# An antibody Fv against a Rap1a/Tai family immunity protein

The target was a Rap1a/Tai family immunity protein from Alphaproteobacteria, possibly a single domain of it.

Target sequence: MKKLALMLALAGGPAAAQMITANELYDICAQTTDVEVAECYAYATGAHEAFSDAGRLGGLDKYCPPREASNAEIPRLFGQYLRQNQNTADWGASTVIYLALLDAYPCQ

Starting Fv: VH: QVQLVQSGAEVKKPGSSVKVSCKASGGSILYRVLSWVRQAPGQGLEWMGGINHIIGDVNYAQKFQGRVTITADESTSTAYMELSSLRSEDTAVYYCARGGKDSGNAFAIWGQGTMVTVSS VL: DIQMTQSPSTLSASVGDRVTITCRASRDIDKYLAWYQQKPGKAPKLLIYLASTLQSGVPSRFSGSGSGTEFTLTISSLQPDDFATYYCQQYVEKTRLTFGGGTKVEIK

Co-folded model of the target and the binder:
């Protein structure tokens, strides 16, 4: 409860902090130049590692990738989730990745 | 050096379907994006659709929505474009194309083209 | 869909001429604009991407400029090999690419 509330309080003051939105990350991933592919995979992998650690430490609900899951699948799962949940397009990209991973990798 | 080799020319009746293949050598058919572009005789280039393997999305130009299906088979290194309900206006050269390492959706690599003739 | 308007549709020129072809987008495409050359019976050949970056192996007499909605392809000194049809293409969108109508460069 406290830890989840503290994580949500990362939204900074309105004039200073800007987060990349899900729709903005989607556009980066769709352009497919080397620079944008690297940005796409780095962002998605970084978000996954942060949320995996937060889940391990008890700060967030966990998700459970299968042994054979590749980090290369994360942008695909993100893209599928966003297309199916367009109401999240203006949400933070990392939040939508987290929701996509929860949806794709339920724990038993 | 990646090359895209397409299937041979086809002659089709109106109302039928055509399936054009595009085989990659020297690289993966699943590399980032692959698109299909057609050109009717004496006309300009027209993008039909493409598959983006990064975000898992297949998109079609609105004009072809519902008639075109784009797929790929990694095991044979081959992509396919199937166009159904053919009309005489679909007579064209059909190309597969993909980007290079730095060019993204600017198509550095093209197949040789496949002529599809639709006539009664 | 983003409409791409090329002008002129046909251009007559002599060897040695400076040739300028324009391409206008119906909305802002940033720098995501490519130029192609096509000769009869051949697949198109990429000349320029990202509005101004020369593709490997393309002669330096070709150059591109512009951003936003207005773009130009320039051939500084037309050579016999340059008589062909030229197309612009936008790729700012992750989903729907569009080509200009083409500019045929003919011998005067």
């Amino acid at each position: 409860m406290k830890k989840l509330a503290l994580m949500l309080a990362l939204a900074g003051g309105p004039a200073a902090a800007q987060m990349i939105t899900a729709n903005e990350l989607y556009d980066i991933c769709a352009q497919t130049t080397d620079v944008e592919v690297a940005e796409c995979y780095a962002y998605a992998t970084g978000a996954h590692e942060a949320f995996s650690d937060a889940g391990r430490l008890g700060g967030l609900d966990k998700y459970c990738p299968p042994r054979e899951a590749s980090n290369a699948e994360i942008p695909r799962l993100f893209g599928q989730y966003l297309r199916q949940n367009q109401n999240t397009a203006d949400w933070g990209a990392s939040t939508v990745i987290y929701l996509a991973l929860l949806d794709a990798y339920p724990c038993q | 050096q990646v090359q895209l080799v397409q299937s041979g020319a086809e002659v089709k009746k109106p109302g039928s379907s055509v399936k054009v293949s595009c085989k990659a050598s020297g690289g993966s058919i699943l590399y980032r994006v692959l698109s299909w572009v057609r050109q009717a005789p004496g006309q300009g280039l027209e993008w039909m659709g493409g598959i983006n393997h990064i975000i898992g999305d297949v998109n079609y130009a609105q004009k072809f929505q519902g008639r075109v299906t784009i797929t790929a088979d990694e095991s044979t290194s081959t992509a396919y474009m199937e166009l159904s309900s053919l009309r005489s206006e679909d007579t064209a050269v059909y190309y597969c194309a993909r980007g290079g390492k730095d060019s993204g959706n600017a198509f550095a690599i093209w197949g040789q083209g496949t002529m599809v003739t639709v006539s009664s | 869909d983003i409409q791409m308007t090329q002008s002129p549709s046909t251009l007559s020129a002599s060897v040695g001429d400076r040739v300028t072809i324009t391409c206008r987008a119906s909305r802002d495409i940033d720098k995501y604009l490519a130029w192609y050359q096509q000769k009869p019976g051949k697949a198109p050949k990429l000349l320029i991407y990202l509005a101004s970056t020369l593709q490997s192996g393309v002669p330096s007499r070709f150059s591109g400029s512009g951003s936003g909605t207005e773009f130009t392809l320039t051939i500084s000194s037309l050579q016999p090999d340059d008589f062909a049809t030229y197309y612009c293409q936008q790729y700012v969108e992750k989903t729907r690419l569009t080509f200009g109508g083409g500019t045929k460069v003919e011998i005067k």

The site was mostly helical, spanning Asn23 to Tyr41 and Pro75 to Arg83, with a loop at Thr32 and Thr33. Binder residues are marked heavy or light and numbered sequentially along each chain; unmarked residues belong to the target. Every structure and outcome here was computed, not measured. Each round was compared with the parent, the best design up to then.

## Round 1: light Y91S + E93N

With light Y91S + E93N, engagement was predicted to be greatly enhanced, and this became the parent. In CDR-L3, light Glu93 had only grazed Gln31, whereas asparagine settled against Ala30 and Gln31. Removing a negative charge near Asp27 may have helped. Light Ser91 contributed little contact, while heavy Asn105 gained a hydrogen bond to Thr32.

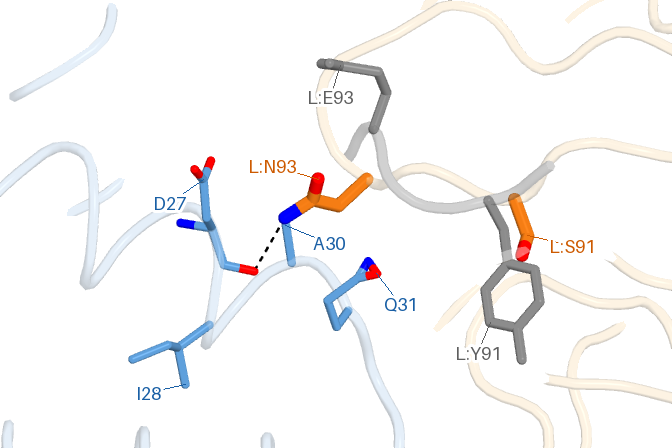
Light E93N and Y91S near Asp27, Ala30 and Gln31, with old side chains gray, new ones orange and target residues blue. These views use one predicted model apiece and draw its polar contacts as dashes; only those that persist from model to model count as bonds in the text.

## Round 2: heavy G104S + light N93E

Heavy G104S + light N93E brought a steep decline in predicted affinity. Light Glu93 held no stable contact, and heavy Ser104, in CDR-H3, lost the glycine's backbone hydrogen bond to Thr32. Heavy Asn105 also lost its bonds to Ala30 and Thr32. Either mutation could have been responsible.

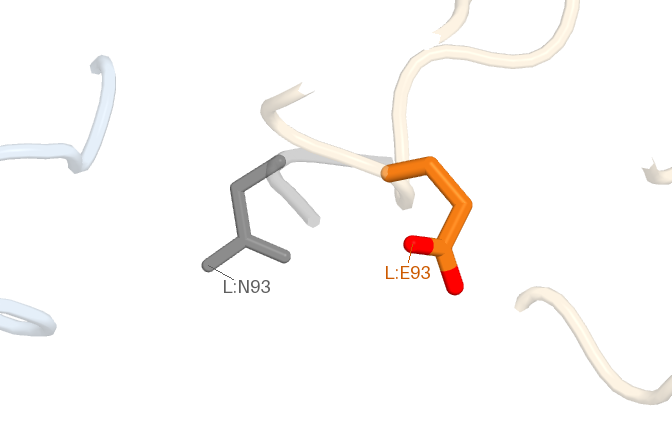
Light N93E, with the old binder laid onto the new pose and no target residue close enough to draw.

## Round 3: heavy K101S + light K94R

With heavy K101S + light K94R in place, the modelled binder plausibly bound better, and both were carried forward. Light Arg94 kept the lysine's salt bridge to Asp27 and contact with Tyr26, adding a hydrogen bond to Asn23. Arginine's broader hydrogen-bonding group may explain the gain, since heavy Ser101 made less contact with Asp34 than lysine had.

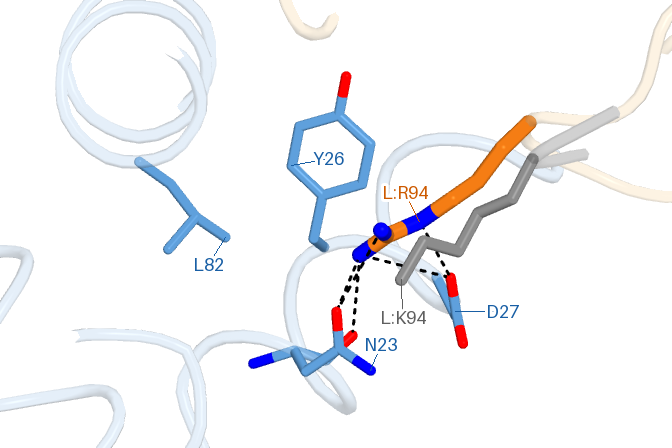
Light K94R beside Asn23, Tyr26 and Asp27.

## Round 4: heavy V33I + light S91Y

Heavy V33I + light S91Y was expected to enhance engagement, and became the parent. Both positions actually lost contact: heavy Ile33 only brushed Thr32, and light Tyr91 gave up serine's backbone bond to Gln31. The benefit may have been indirect, as heavy Ile54 now packed against Val37 and heavy Ser101 formed a backbone hydrogen bond with Asp34.

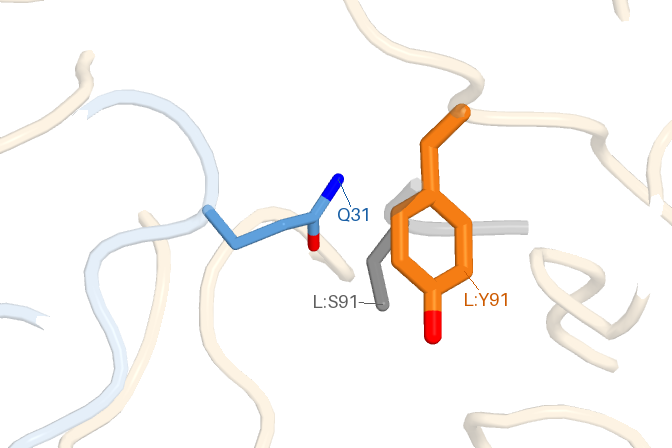
Light S91Y beside Gln31.

## Round 5: heavy S101K + light N93E

Predicted affinity fell sharply with heavy S101K + light N93E. No reliable pose emerged. In the parent, light Asn93 hydrogen-bonded to Asp27 and Gln31; glutamate would put a like charge beside Asp27. Heavy Lys101 had been accommodated earlier, making the glutamate the likelier cause.

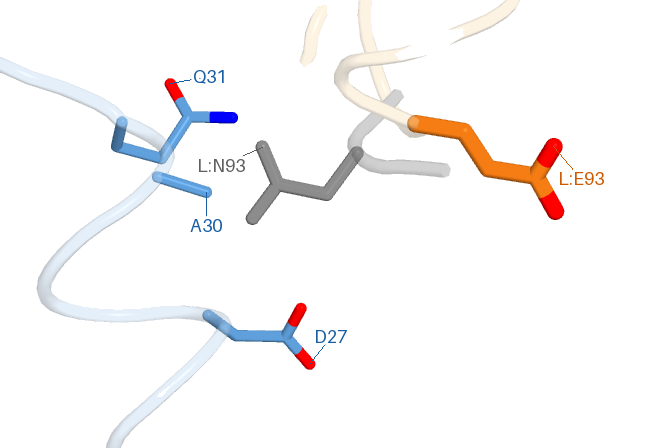
Light N93E, laid onto the parent's pose, near Asp27, Ala30 and Gln31.

## Round 6: heavy R32L + G104S

Carrying heavy R32L + G104S, the binder was predicted to bind far worse. It could not be placed with confidence. Leucine could replace neither heavy Arg32's salt bridge from CDR-H1 to Asp34 nor its hydrogen bond to the Thr32 backbone. Heavy Ser104 may also have crowded the target loop.

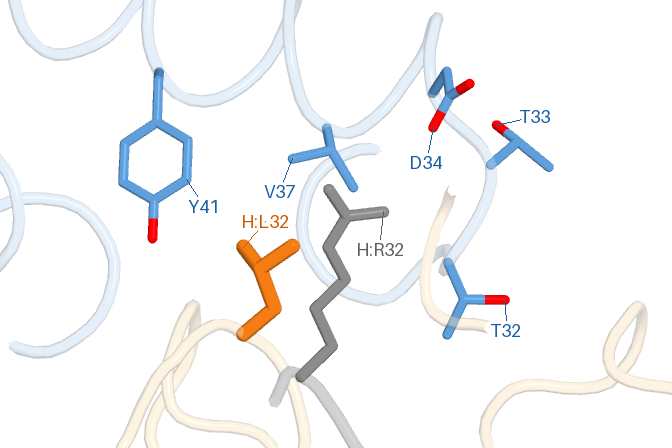
Heavy R32L near Thr32, Asp34 and Val37.

## Round 7: heavy I54V + light N93D

Heavy I54V + light N93D was expected to impair engagement severely. In CDR-H2, the shorter heavy Val54 still reached Cys29 and Tyr41 but no longer Thr32 or Val37. Light Asp93 lost all of asparagine's stable contacts, probably because it cannot donate side-chain hydrogen bonds and repels Asp27. Heavy Asp57 also lost its salt bridge to Arg83.

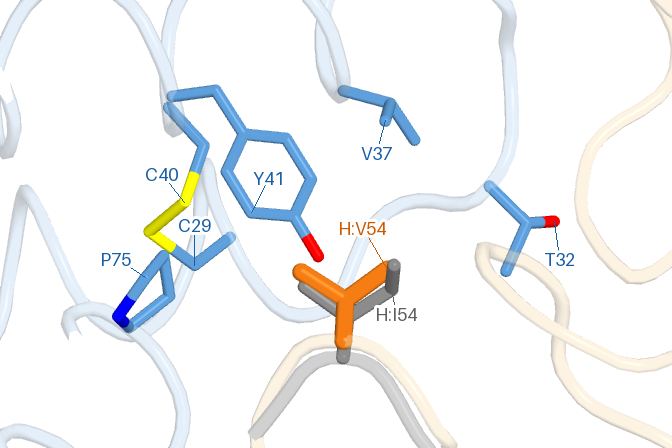
Heavy I54V among Cys29, Thr32, Val37 and Tyr41.

## Round 8: heavy G56Y + light Y91R

Heavy G56Y + light Y91R lowered predicted affinity. Heavy Tyr56 added packing against Arg76, and light Arg91 added hydrogen bonds with Ala30 and Gln31. However, backbone bonds from heavy Ile54 to Arg76 and heavy Ser101 to Asp34 disappeared, suggesting that the new contacts displaced more useful ones.

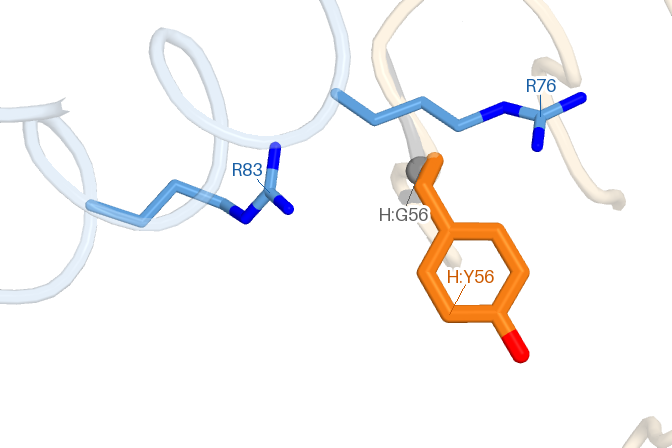
Heavy G56Y beside Arg76 and Arg83.

## Round 9: heavy I55D + S101N

With heavy I55D + S101N, the model pointed to much poorer binding. The pose became uncertain. Heavy Ile55 had rested on Tyr26, Cys29 and Ala30, a largely nonpolar patch where burying aspartate would probably be costly. The effect of heavy Asn101 could not be separated.

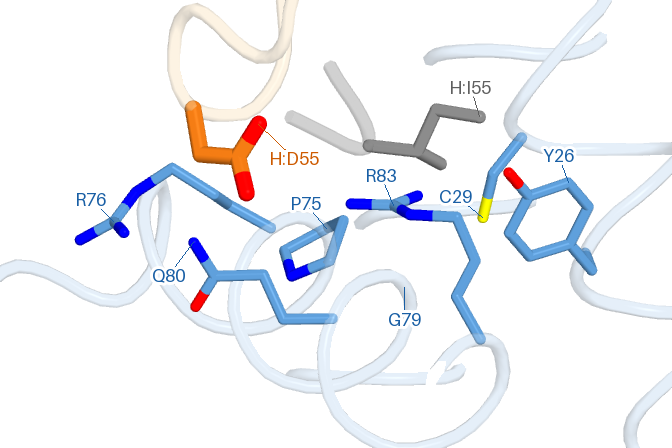
Heavy I55D, laid onto the parent's pose, near Tyr26, Cys29 and Arg83.

## Round 10: heavy D57Y + S101N

Engagement was predicted to be impaired by heavy D57Y + S101N. Heavy Asn101 reproduced serine's contacts with Asp34. Heavy Tyr57 still lay against Arg83 but could not form aspartate's salt bridge, the more likely source of the loss.

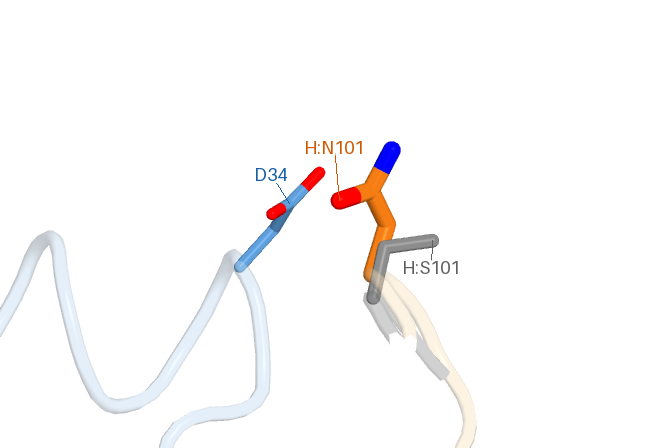
Heavy S101N beside Asp34.

## Round 11: heavy D57K + S101P

Heavy D57K + S101P caused a large drop in predicted affinity. No dependable pose was found. Heavy Lys57 would face Arg83 with a like charge, and proline, which restricts the backbone and lacks an amide hydrogen, might disrupt heavy residue 101's pairing with Asp34.

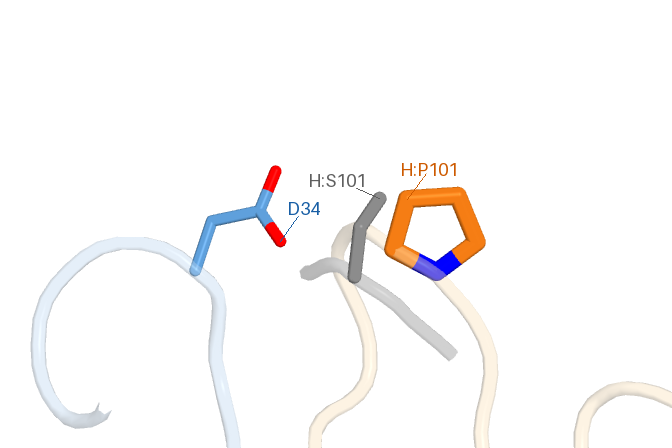
Heavy S101P, laid onto the parent's pose, beside Asp34.

## Round 12: heavy Y31F + D102S

With heavy Y31F + D102S in place, computed binding was far worse. Heavy residue 31 had no stable target contact before or after, and heavy residue 102 merely skimmed Thr33 in both. Light Asn93 lost a hydrogen bond to Asp27, but the contacts did not explain so large a decline.

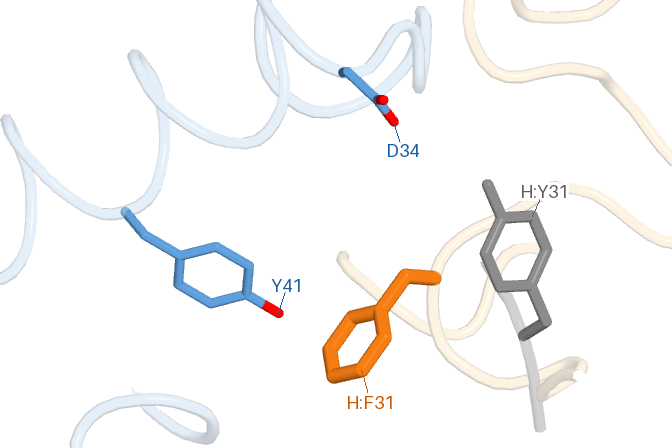
Heavy Y31F near Asp34 and Tyr41.

## Round 13: heavy G56L + N105R

Heavy G56L + N105R was expected to weaken engagement. Heavy Leu56 packed against Arg76, as tyrosine had. Heavy Arg105 lost asparagine's hydrogen bonds to Thr32 and the Ala30 backbone and its packing on Gln31, perhaps being too long for that space.

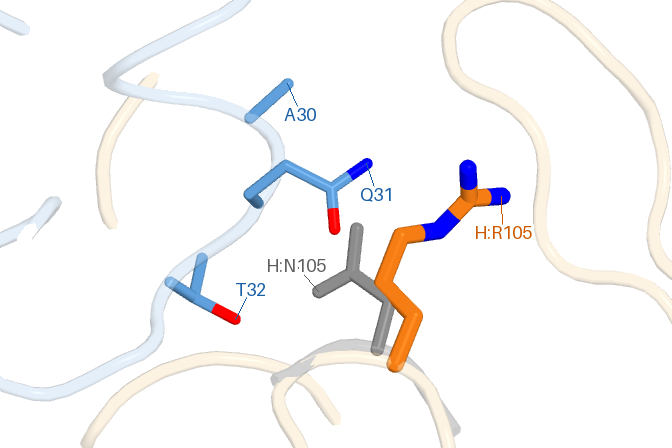
Heavy N105R near Ala30, Gln31 and Thr32.

## Round 14: heavy D57Q + light N93Q

Predicted affinity declined greatly with heavy D57Q + light N93Q. Heavy Gln57 traded the Arg83 salt bridge for a hydrogen bond to Tyr26. Light Gln93 retained an amide yet made no lasting contact, suggesting that length mattered there as well as charge.

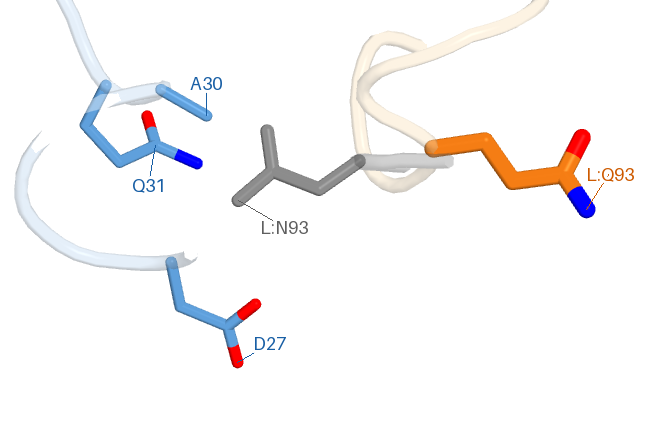
Light N93Q near Asp27, Ala30 and Gln31.

## Round 15: heavy S101K + G104I

With heavy S101K + G104I, the binder was predicted to bind much worse. Its placement was unreliable. Heavy Gly104 had sat close to Gln31, Thr32 and Thr33, probably leaving little room for isoleucine, though heavy Lys101 may have contributed.

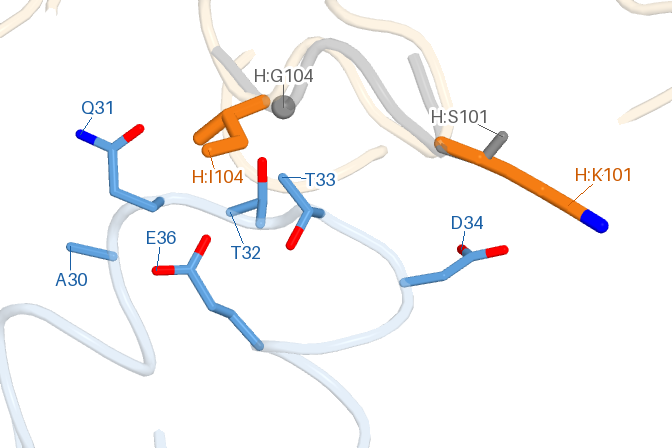
Heavy G104I and S101K, laid onto the parent's pose, near Gln31, Thr32, Thr33 and Asp34.

## The resulting design

The best design came from round 4. It carried heavy V33I + K101S and light E93N + K94R, with light Tyr91 restored. It had a confidently modelled interface and was predicted to bind far better than the start.

Final Fv: VH: QVQLVQSGAEVKKPGSSVKVSCKASGGSILYRILSWVRQAPGQGLEWMGGINHIIGDVNYAQKFQGRVTITADESTSTAYMELSSLRSEDTAVYYCARGGSDSGNAFAIWGQGTMVTVSS VL: DIQMTQSPSTLSASVGDRVTITCRASRDIDKYLAWYQQKPGKAPKLLIYLASTLQSGVPSRFSGSGSGTEFTLTISSLQPDDFATYYCQQYVNRTRLTFGGGTKVEIK

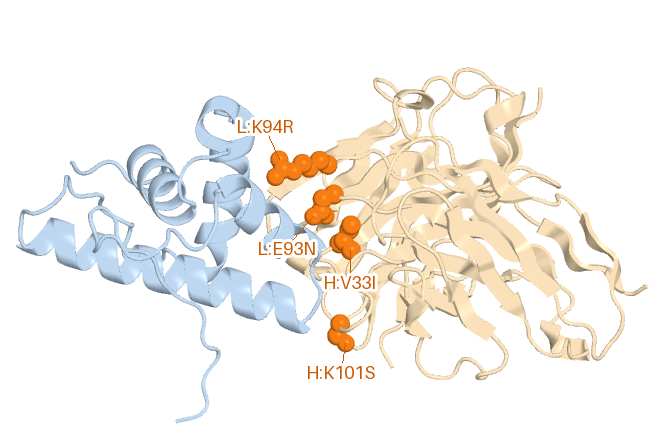
The final complex, with the target pale blue, the binder pale orange and side chains that differ from the start as orange spheres.

## What the target wants

Mutations always came in pairs, so individual preferences remain inferences. The predictions favored a hydrophobic core, with heavy Ile54 and Ile55 covering Tyr26, Cys29, Ala30, Val37 and Tyr41. Around it they favored complementary charges: heavy Arg32 to Asp34, heavy Asp57 to Arg83 and light Arg94 to Asp27. Short amides at light Asn93 and heavy Asn105 suited the stretch from Asp27 to Thr32, and heavy Ser101 allowed backbone pairing with Asp34.

The predictions disfavored acidic or longer residues at light 93, charge at heavy 55, loss of the salt bridges, and replacement of heavy Gly56 or Gly104. Heavy Tyr31 and Asp102 also appeared worth keeping, despite making little contact.